# Antibody Fv design against a Moraxellaceae transcriptional regulator

Target sequence: MQPIRVTYNQACELLSIKRDALRQLVQKDPAFPKPYKQGSTRQAPVYFDYADLVAWHNNQKATNSEMEA

Starting Fv: VH: QVQLQQPGAELVKPGASVRLSCKASGYDFTNSFMYWVRQRPGQGLQSIGGIFPYNGRTNFNERFKTKATLTVDKSSSIAYLQLNSLTSEDSAVYYCTRLFTLYLGWLFPYWGQGTLVTVSA VL: DIQMTQTTSSLSASLGDRVTISCRASQDVSNLLNWYQQKPDGTVKLLIYYATNLRSGVSSRFSGSGSGTDYSLTIKNLEQEDIATYFCQQGYSDHGTFGGGTKLEIK

In silico complex, binder last:
Amino acid sequence: MQPIRVTYNQACELLSIKRDALRQLVQKDPAFPKPYKQGSTRQAPVYFDYADLVAWHNNQKATNSEMEA
Amino acid sequence: QVQLQQPGAELVKPGASVRLSCKASGYDFTNSFMYWVRQRPGQGLQSIGGIFPYNGRTNFNERFKTKATLTVDKSSSIAYLQLNSLTSEDSAVYYCTRLFTLYLGWLFPYWGQGTLVTVSA
Amino acid sequence: DIQMTQTTSSLSASLGDRVTISCRASQDVSNLLNWYQQKPDGTVKLLIYYATNLRSGVSSRFSGSGSGTDYSLTIKNLEQEDIATYFCQQGYSDHGTFGGGTKLEIK
Repeated sequence: MQPIRVTYNQACELLSIKRDALRQLVQKDPAFPKPYKQGSTRQAPVYFDYADLVAWHNNQKATNSEMEA
Repeated sequence: QVQLQQPGAELVKPGASVRLSCKASGYDFTNSFMYWVRQRPGQGLQSIGGIFPYNGRTNFNERFKTKATLTVDKSSSIAYLQLNSLTSEDSAVYYCTRLFTLYLGWLFPYWGQGTLVTVSA
Repeated sequence: DIQMTQTTSSLSASLGDRVTISCRASQDVSNLLNWYQQKPDGTVKLLIYYATNLRSGVSSRFSGSGSGTDYSLTIKNLEQEDIATYFCQQGYSDHGTFGGGTKLEIK
């Protein structure tokens, strides 16, 4: 069963990276999913769309294969 | 073979809009970020912005945020750049290119042939 | 914004020559520096990425060097097909800004 959305920490676990690396991806990689808030308050939880994370990973796999070819 | 096919030229009048196409083949269009770069006569290359066809999310250079609109047609594997309110300063060659990121930083390994846009009364 | 400077806008050389094209970034770009060839017909292709890595299918007559803010592209044994404009591009940030280009002509 696949999740619909994940927290910042869950995204780190899924990608096998630390929070600082995830922050760098969000800031620097234009293809990386942007996190969103569930709610309008400053304290509202922040999520990533799970399908968007998978799509980004597929992009990275394809680019690695094409550069090695 | 990866190919990005662009029409060679467009002649447009000041104040009009134009929609430039980039037809992609030979790779997974939906999961590859498409970027646009322009080159005004005698000048270098200037990044406009890009779109991720999977979900339509865009990333714009702020200078072009109101000038340009990016869309895709996933079923046809075509990316579009629409330029609005054209002036002679928009006369340039417009390239579509694929953006690769992460371990190699930002790089553009595949380019279309470019479309020459001429804005003339 | 990271500014990329190619101080030589035009360069003339002979067949068989070795030429070096320079590129300076306004800040350290951590070797995220790429080189492109733009032929007279407008065709653009990637030559070198990550400062020194030769793209598959590109002639070994091309090489890249440098680090920090200062980078170079070297072309040895110049051939007629090397007539082109050469651009550097930083891949560190700011939509991957490009240098102004160096036009190479053969005399």

The site on this regulator spans a loop, D29 to K34, the helical residues around it, including K28, A55, N59, Q60, T63, E66 and M67, and the terminal A69. Binder residues are marked HC (heavy chain) or LC (light chain) and numbered sequentially along each chain; unmarked residues are the target's.

All structures and outcomes here are computed, and none reflects a measured affinity. Each round is compared with the baseline, the best design so far.

## Round 1: HC L107K, HC Y110V

With HC L107K and HC Y110V, predicted affinity falls sharply. In the baseline, HC L107 packs against M67 and HC Y110 grazes E66, both from CDR-H3. The variant has no reliable pose, but a charged lysine is plausibly a poor partner for methionine.

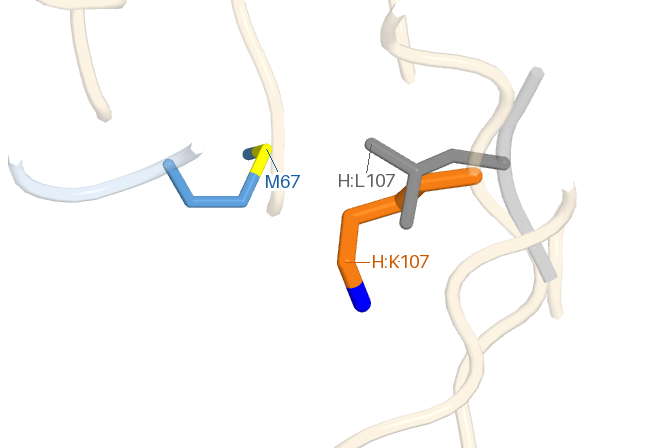
HC L107K beside M67, with the old side chain gray, the new one orange and the target blue. Dashes in these pictures mark polar contacts in a single prediction; the description keeps to bonds found in a majority of the models.

## Round 2: HC F100P, HC L102F

Predicted affinity drops steeply on combining HC F100P and HC L102F. HC F100 lies across T63, E66 and M67, while HC L102 has no stable contact. Proline removes the aromatic surface and constrains CDR-H3, which may explain why no dependable pose emerges.

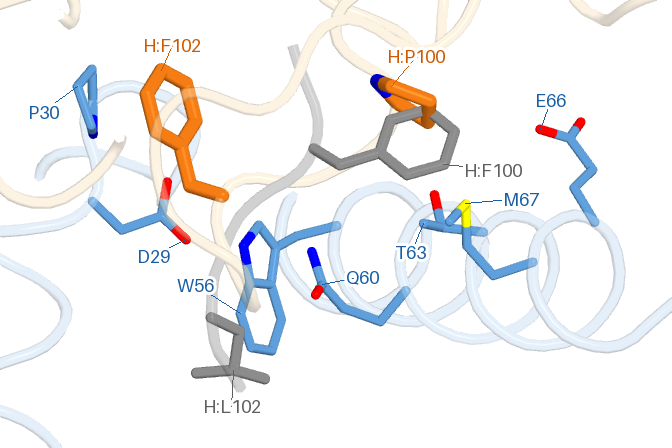
HC F100P and HC L102F with target residues including T63, E66 and M67.

## Round 3: HC W106Y, LC Y92E

HC W106Y with LC Y92E leaves predicted affinity about level. HC Y106 still packs on P30 but lacks tryptophan's hydrogen bond to the K28 backbone. LC E92 forms a salt bridge with K28, which tyrosine only brushed. Gains and losses may cancel, and the baseline stays.

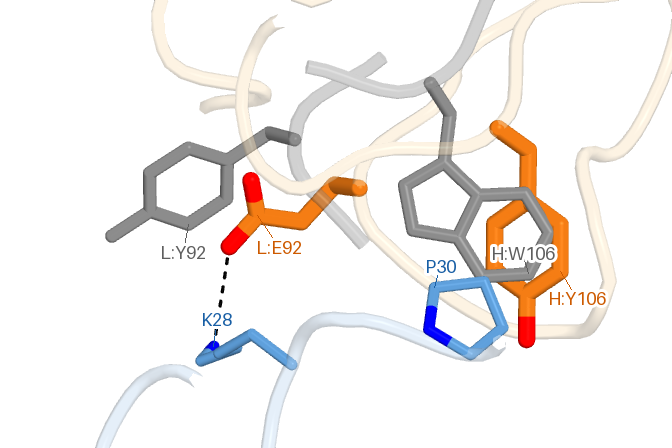
HC W106Y and LC Y92E with K28 and P30.

## Round 4: HC S32N, LC Y92E

Predicted affinity holds steady with HC S32N and LC Y92E. In CDR-H1, serine skims N59, and asparagine extends that light contact to T63 and E66. The K28 salt bridge returns, again without net benefit, perhaps because exposed charges are already well solvated. Neither substitution is kept.

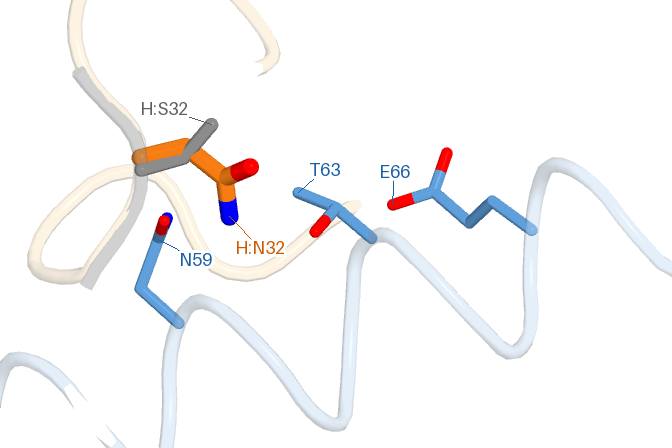
HC S32N with N59, T63 and E66.

## Round 5: HC S32L, HC P109D

HC S32L and HC P109D bring a large fall in predicted affinity. The model cannot place this variant confidently. Leucine adds bulk near polar N59, and aspartate puts a charge where HC P109 packs against M67. Either could be responsible.

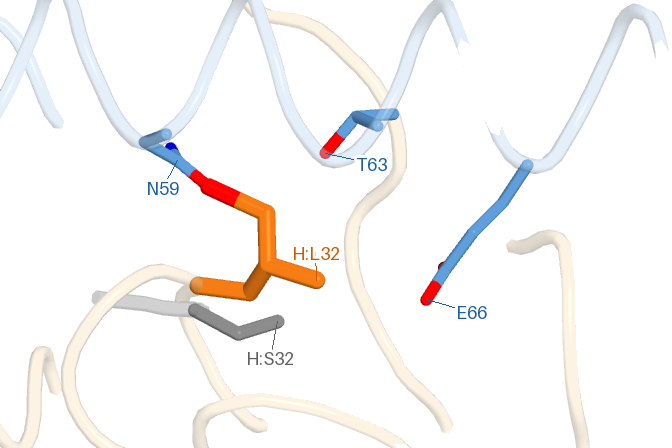
HC S32L with N59, T63 and E66.

## Round 6: HC Y27E, LC S56R

With HC Y27E and LC S56R, predicted affinity falls. HC Y27 grazes E66, whereas glutamate makes no stable contact and may be repelled. In CDR-L2, arginine trades serine's hydrogen bond to the A69 backbone for packing on A69 and a backbone bond with M67. HC Y54 gains a hydrogen bond to D52, but HC R57 loses one to A31.

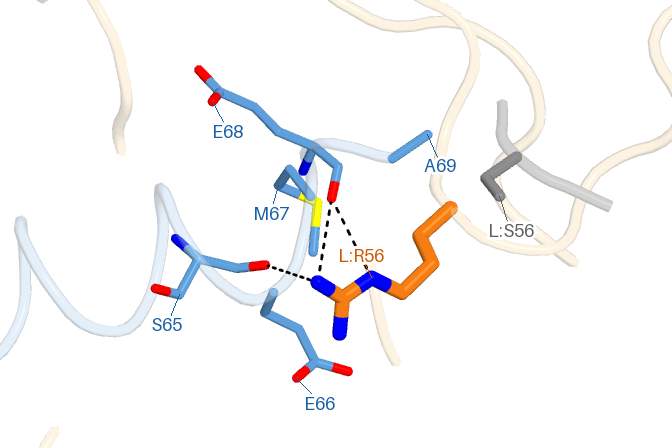
LC S56R with target residues S65 to A69.

## Round 7: LC Y49H, LC Y92H

Predicted affinity rises with LC Y49H and LC Y92H, and both enter the baseline. Framework residue LC H49 packs on M67 as tyrosine did, and LC H92 in CDR-L3 still only brushes K28. Elsewhere, HC F52 gains packing on A31 and LC R55 leaves M67. These small shifts do not clearly explain the gain.

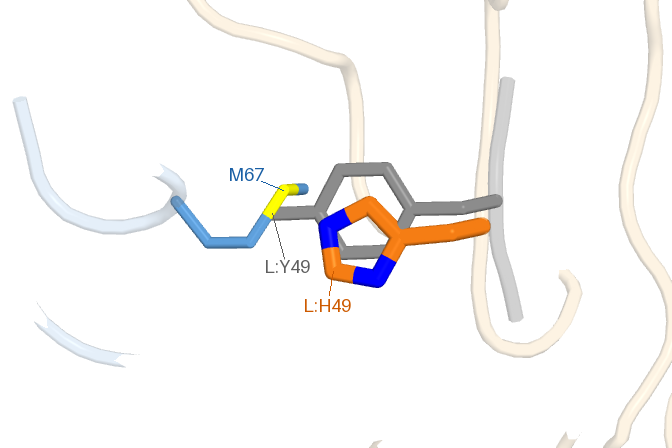
LC Y49H beside M67.

## Round 8: HC N55F, HC F100R

Pairing HC N55F with HC F100R makes predicted affinity fall steeply. HC N55 in CDR-H2 has only marginal contact with D52, and the variant's pose is uncertain. Arginine could in principle pair with E66, but probably cannot replace the phenyl ring's packing over T63, E66 and M67.

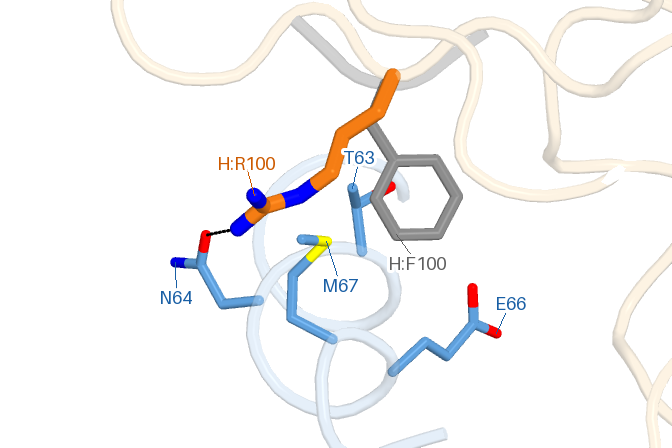
HC F100R with T63, N64, E66 and M67.

## Round 9: HC R98L, HC L99I

HC R98L and HC L99I send predicted affinity far down. Leucine cannot make the HC R98 salt bridge with E66, and beta-branched isoleucine may fit P30 less well than HC L99. With no trustworthy pose, both explanations remain inferences.

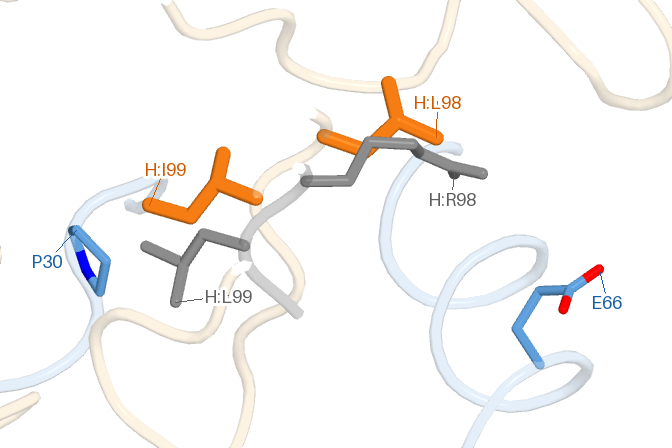
HC R98L and HC L99I with P30 and E66.

## Round 10: HC F100S, HC L102Q

Predicted affinity falls heavily under HC F100S and HC L102Q. In this baseline, HC L102 joins HC F100 in packing on T63 and M67. Polar replacements likely strip that hydrophobic cover, and no reliable pose remains.

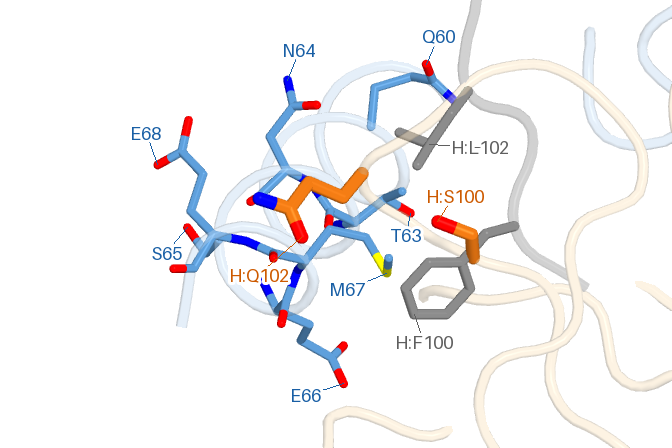
HC F100S and HC L102Q, overlaid on the earlier design's pose, with Q60 and T63 to E68.

## Round 11: HC Y27L, LC H49N

With HC Y27L and LC H49N, the fall in predicted affinity is large. HC L27 grazes E66 much as tyrosine does, but LC N49 loses the ring's packing on M67. New hydrogen bonds form to T63 and E66, while HC N31 loses its backbone bond to N59 and CDR-H2 loses packing on K34 and D52. The extra polar contacts apparently cannot compensate.

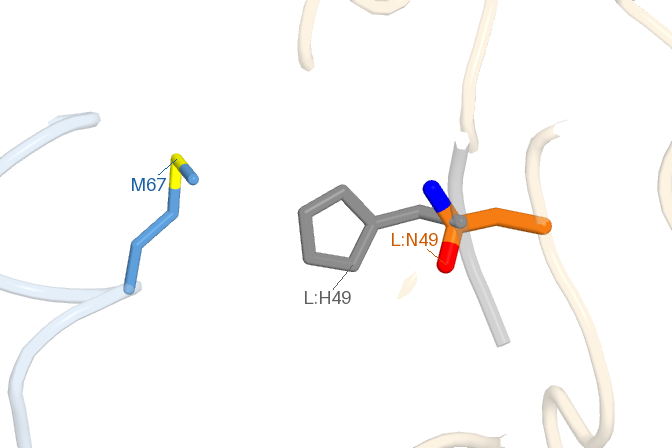
LC H49N beside M67.

## Round 12: HC S32Y, HC F33R

Predicted affinity declines sharply with HC S32Y and HC F33R. The pose is unreliable, but tyrosine may crowd the space near N59, and arginine puts a charge where HC F33 rests on nonpolar P30 and A31.

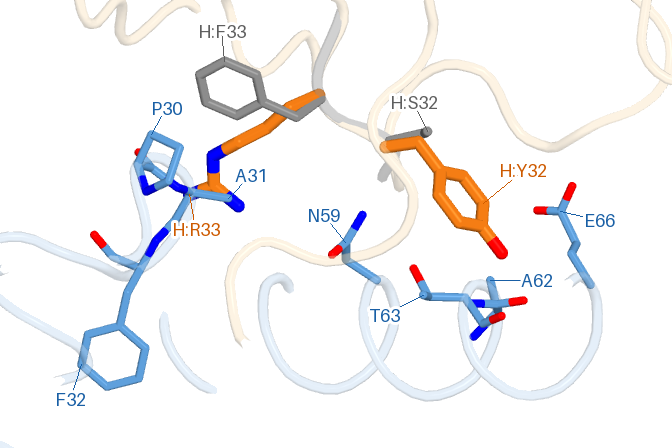
HC S32Y and HC F33R, overlaid on the earlier design's pose, with target residues including P30, A31 and N59.

## Round 13: HC N59L, HC L104K

HC N59L and HC L104K lower predicted affinity greatly. HC L59 keeps asparagine's packing on P30, whereas HC K104 loses leucine's contact with Q24 and L25. HC F33, HC F52 and HC Y54 also lose packing. Lysine looks the likelier cause, since it suits L25 poorly.

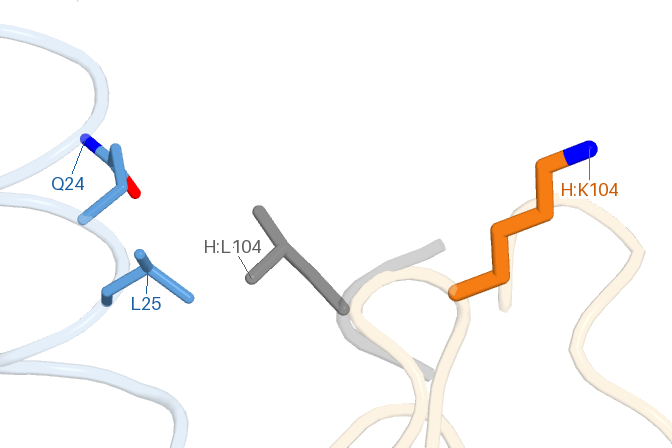
HC L104K with Q24 and L25.

## Round 14: HC R98S, HC L102I

A steep fall in predicted affinity follows HC R98S and HC L102I. As in round 9, the arginine that pairs with E66 is gone and no confident placement results. Isoleucine may also sit less well than leucine on T63 and M67.

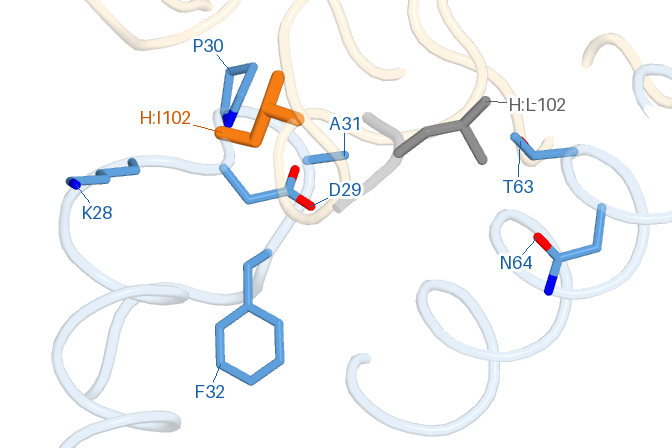
HC L102I, overlaid on the earlier design's pose, with K28 to F32, T63 and N64.

## Round 15: HC F33Y, HC T101V

With HC F33Y and HC T101V, predicted affinity rises strongly, and both join the baseline. HC Y33 retains ring packing on P30 and A31. HC V101 gives up threonine's hydrogen bond to D29 and its P30 contact, yet packs on D29 and bonds to Q60 through the backbone. Swapping a hydroxyl for a methyl may reduce the cost of burial. HC Y54 gains hydrogen bonds to D52 and the A51 backbone, while HC R57 loses its A31 bond. Neither substitution can be credited alone.

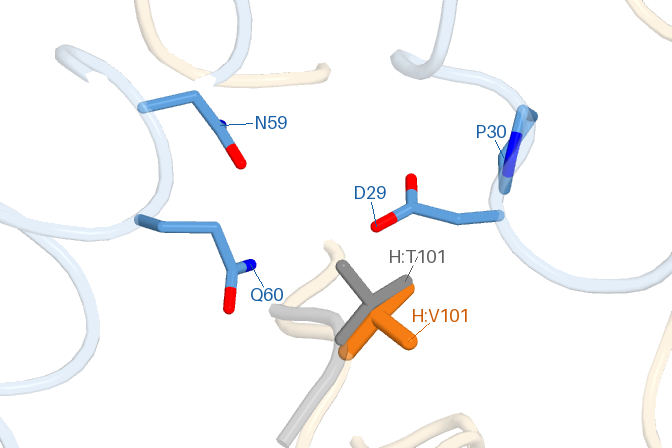
HC T101V with D29, P30, N59 and Q60.

## Round 16: HC Y103S, LC H49Y

Predicted affinity is essentially unchanged by HC Y103S and LC H49Y, so the baseline stays. Neither residue at HC 103 contacts the target steadily. Tyrosine at LC 49 packs on M67 like histidine, suggesting that either ring serves.

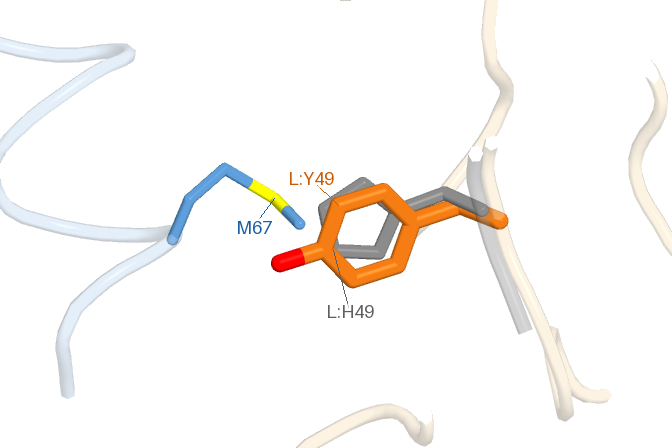
LC H49Y beside M67.

## Final design

The best design comes from round 15. It carries HC F33Y, HC T101V, LC Y49H and LC Y92H, with a confidently modelled interface and predicted affinity far above the start.

Final Fv: VH: QVQLQQPGAELVKPGASVRLSCKASGYDFTNSYMYWVRQRPGQGLQSIGGIFPYNGRTNFNERFKTKATLTVDKSSSIAYLQLNSLTSEDSAVYYCTRLFVLYLGWLFPYWGQGTLVTVSA VL: DIQMTQTTSSLSASLGDRVTISCRASQDVSNLLNWYQQKPDGTVKLLIHYATNLRSGVSSRFSGSGSGTDYSLTIKNLEQEDIATYFCQQGHSDHGTFGGGTKLEIK

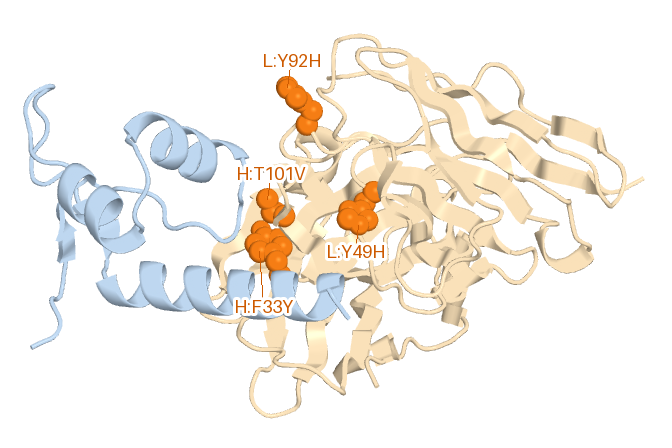
The final complex, with the target pale blue, the binder pale orange and side chains that differ from the start as orange spheres.

## What the target wants

The predictions favor hydrophobic cover in three places. Around T63 and M67, it comes from HC F100, HC L102, HC L107, HC P109 and a ring at LC 49. On P30 and A31, it comes from HC Y33, HC F52, HC L99 and HC W106, with HC V101 alongside at D29. HC L104 covers Q24 and L25.

The favored polar anchors are HC R98 with E66, HC R57 with the loop backbone, HC Y54 with A51 and D52, and LC S56 with A69. LC H92 also makes a backbone hydrogen bond with K28 in the final model.

The predictions argue against charges on the hydrophobic patches, bulky residues at HC 32, and replacing HC R98 or HC F100. Adding a salt bridge to K28 shows no benefit. Because substitutions come in pairs, these preferences for individual positions remain inferences.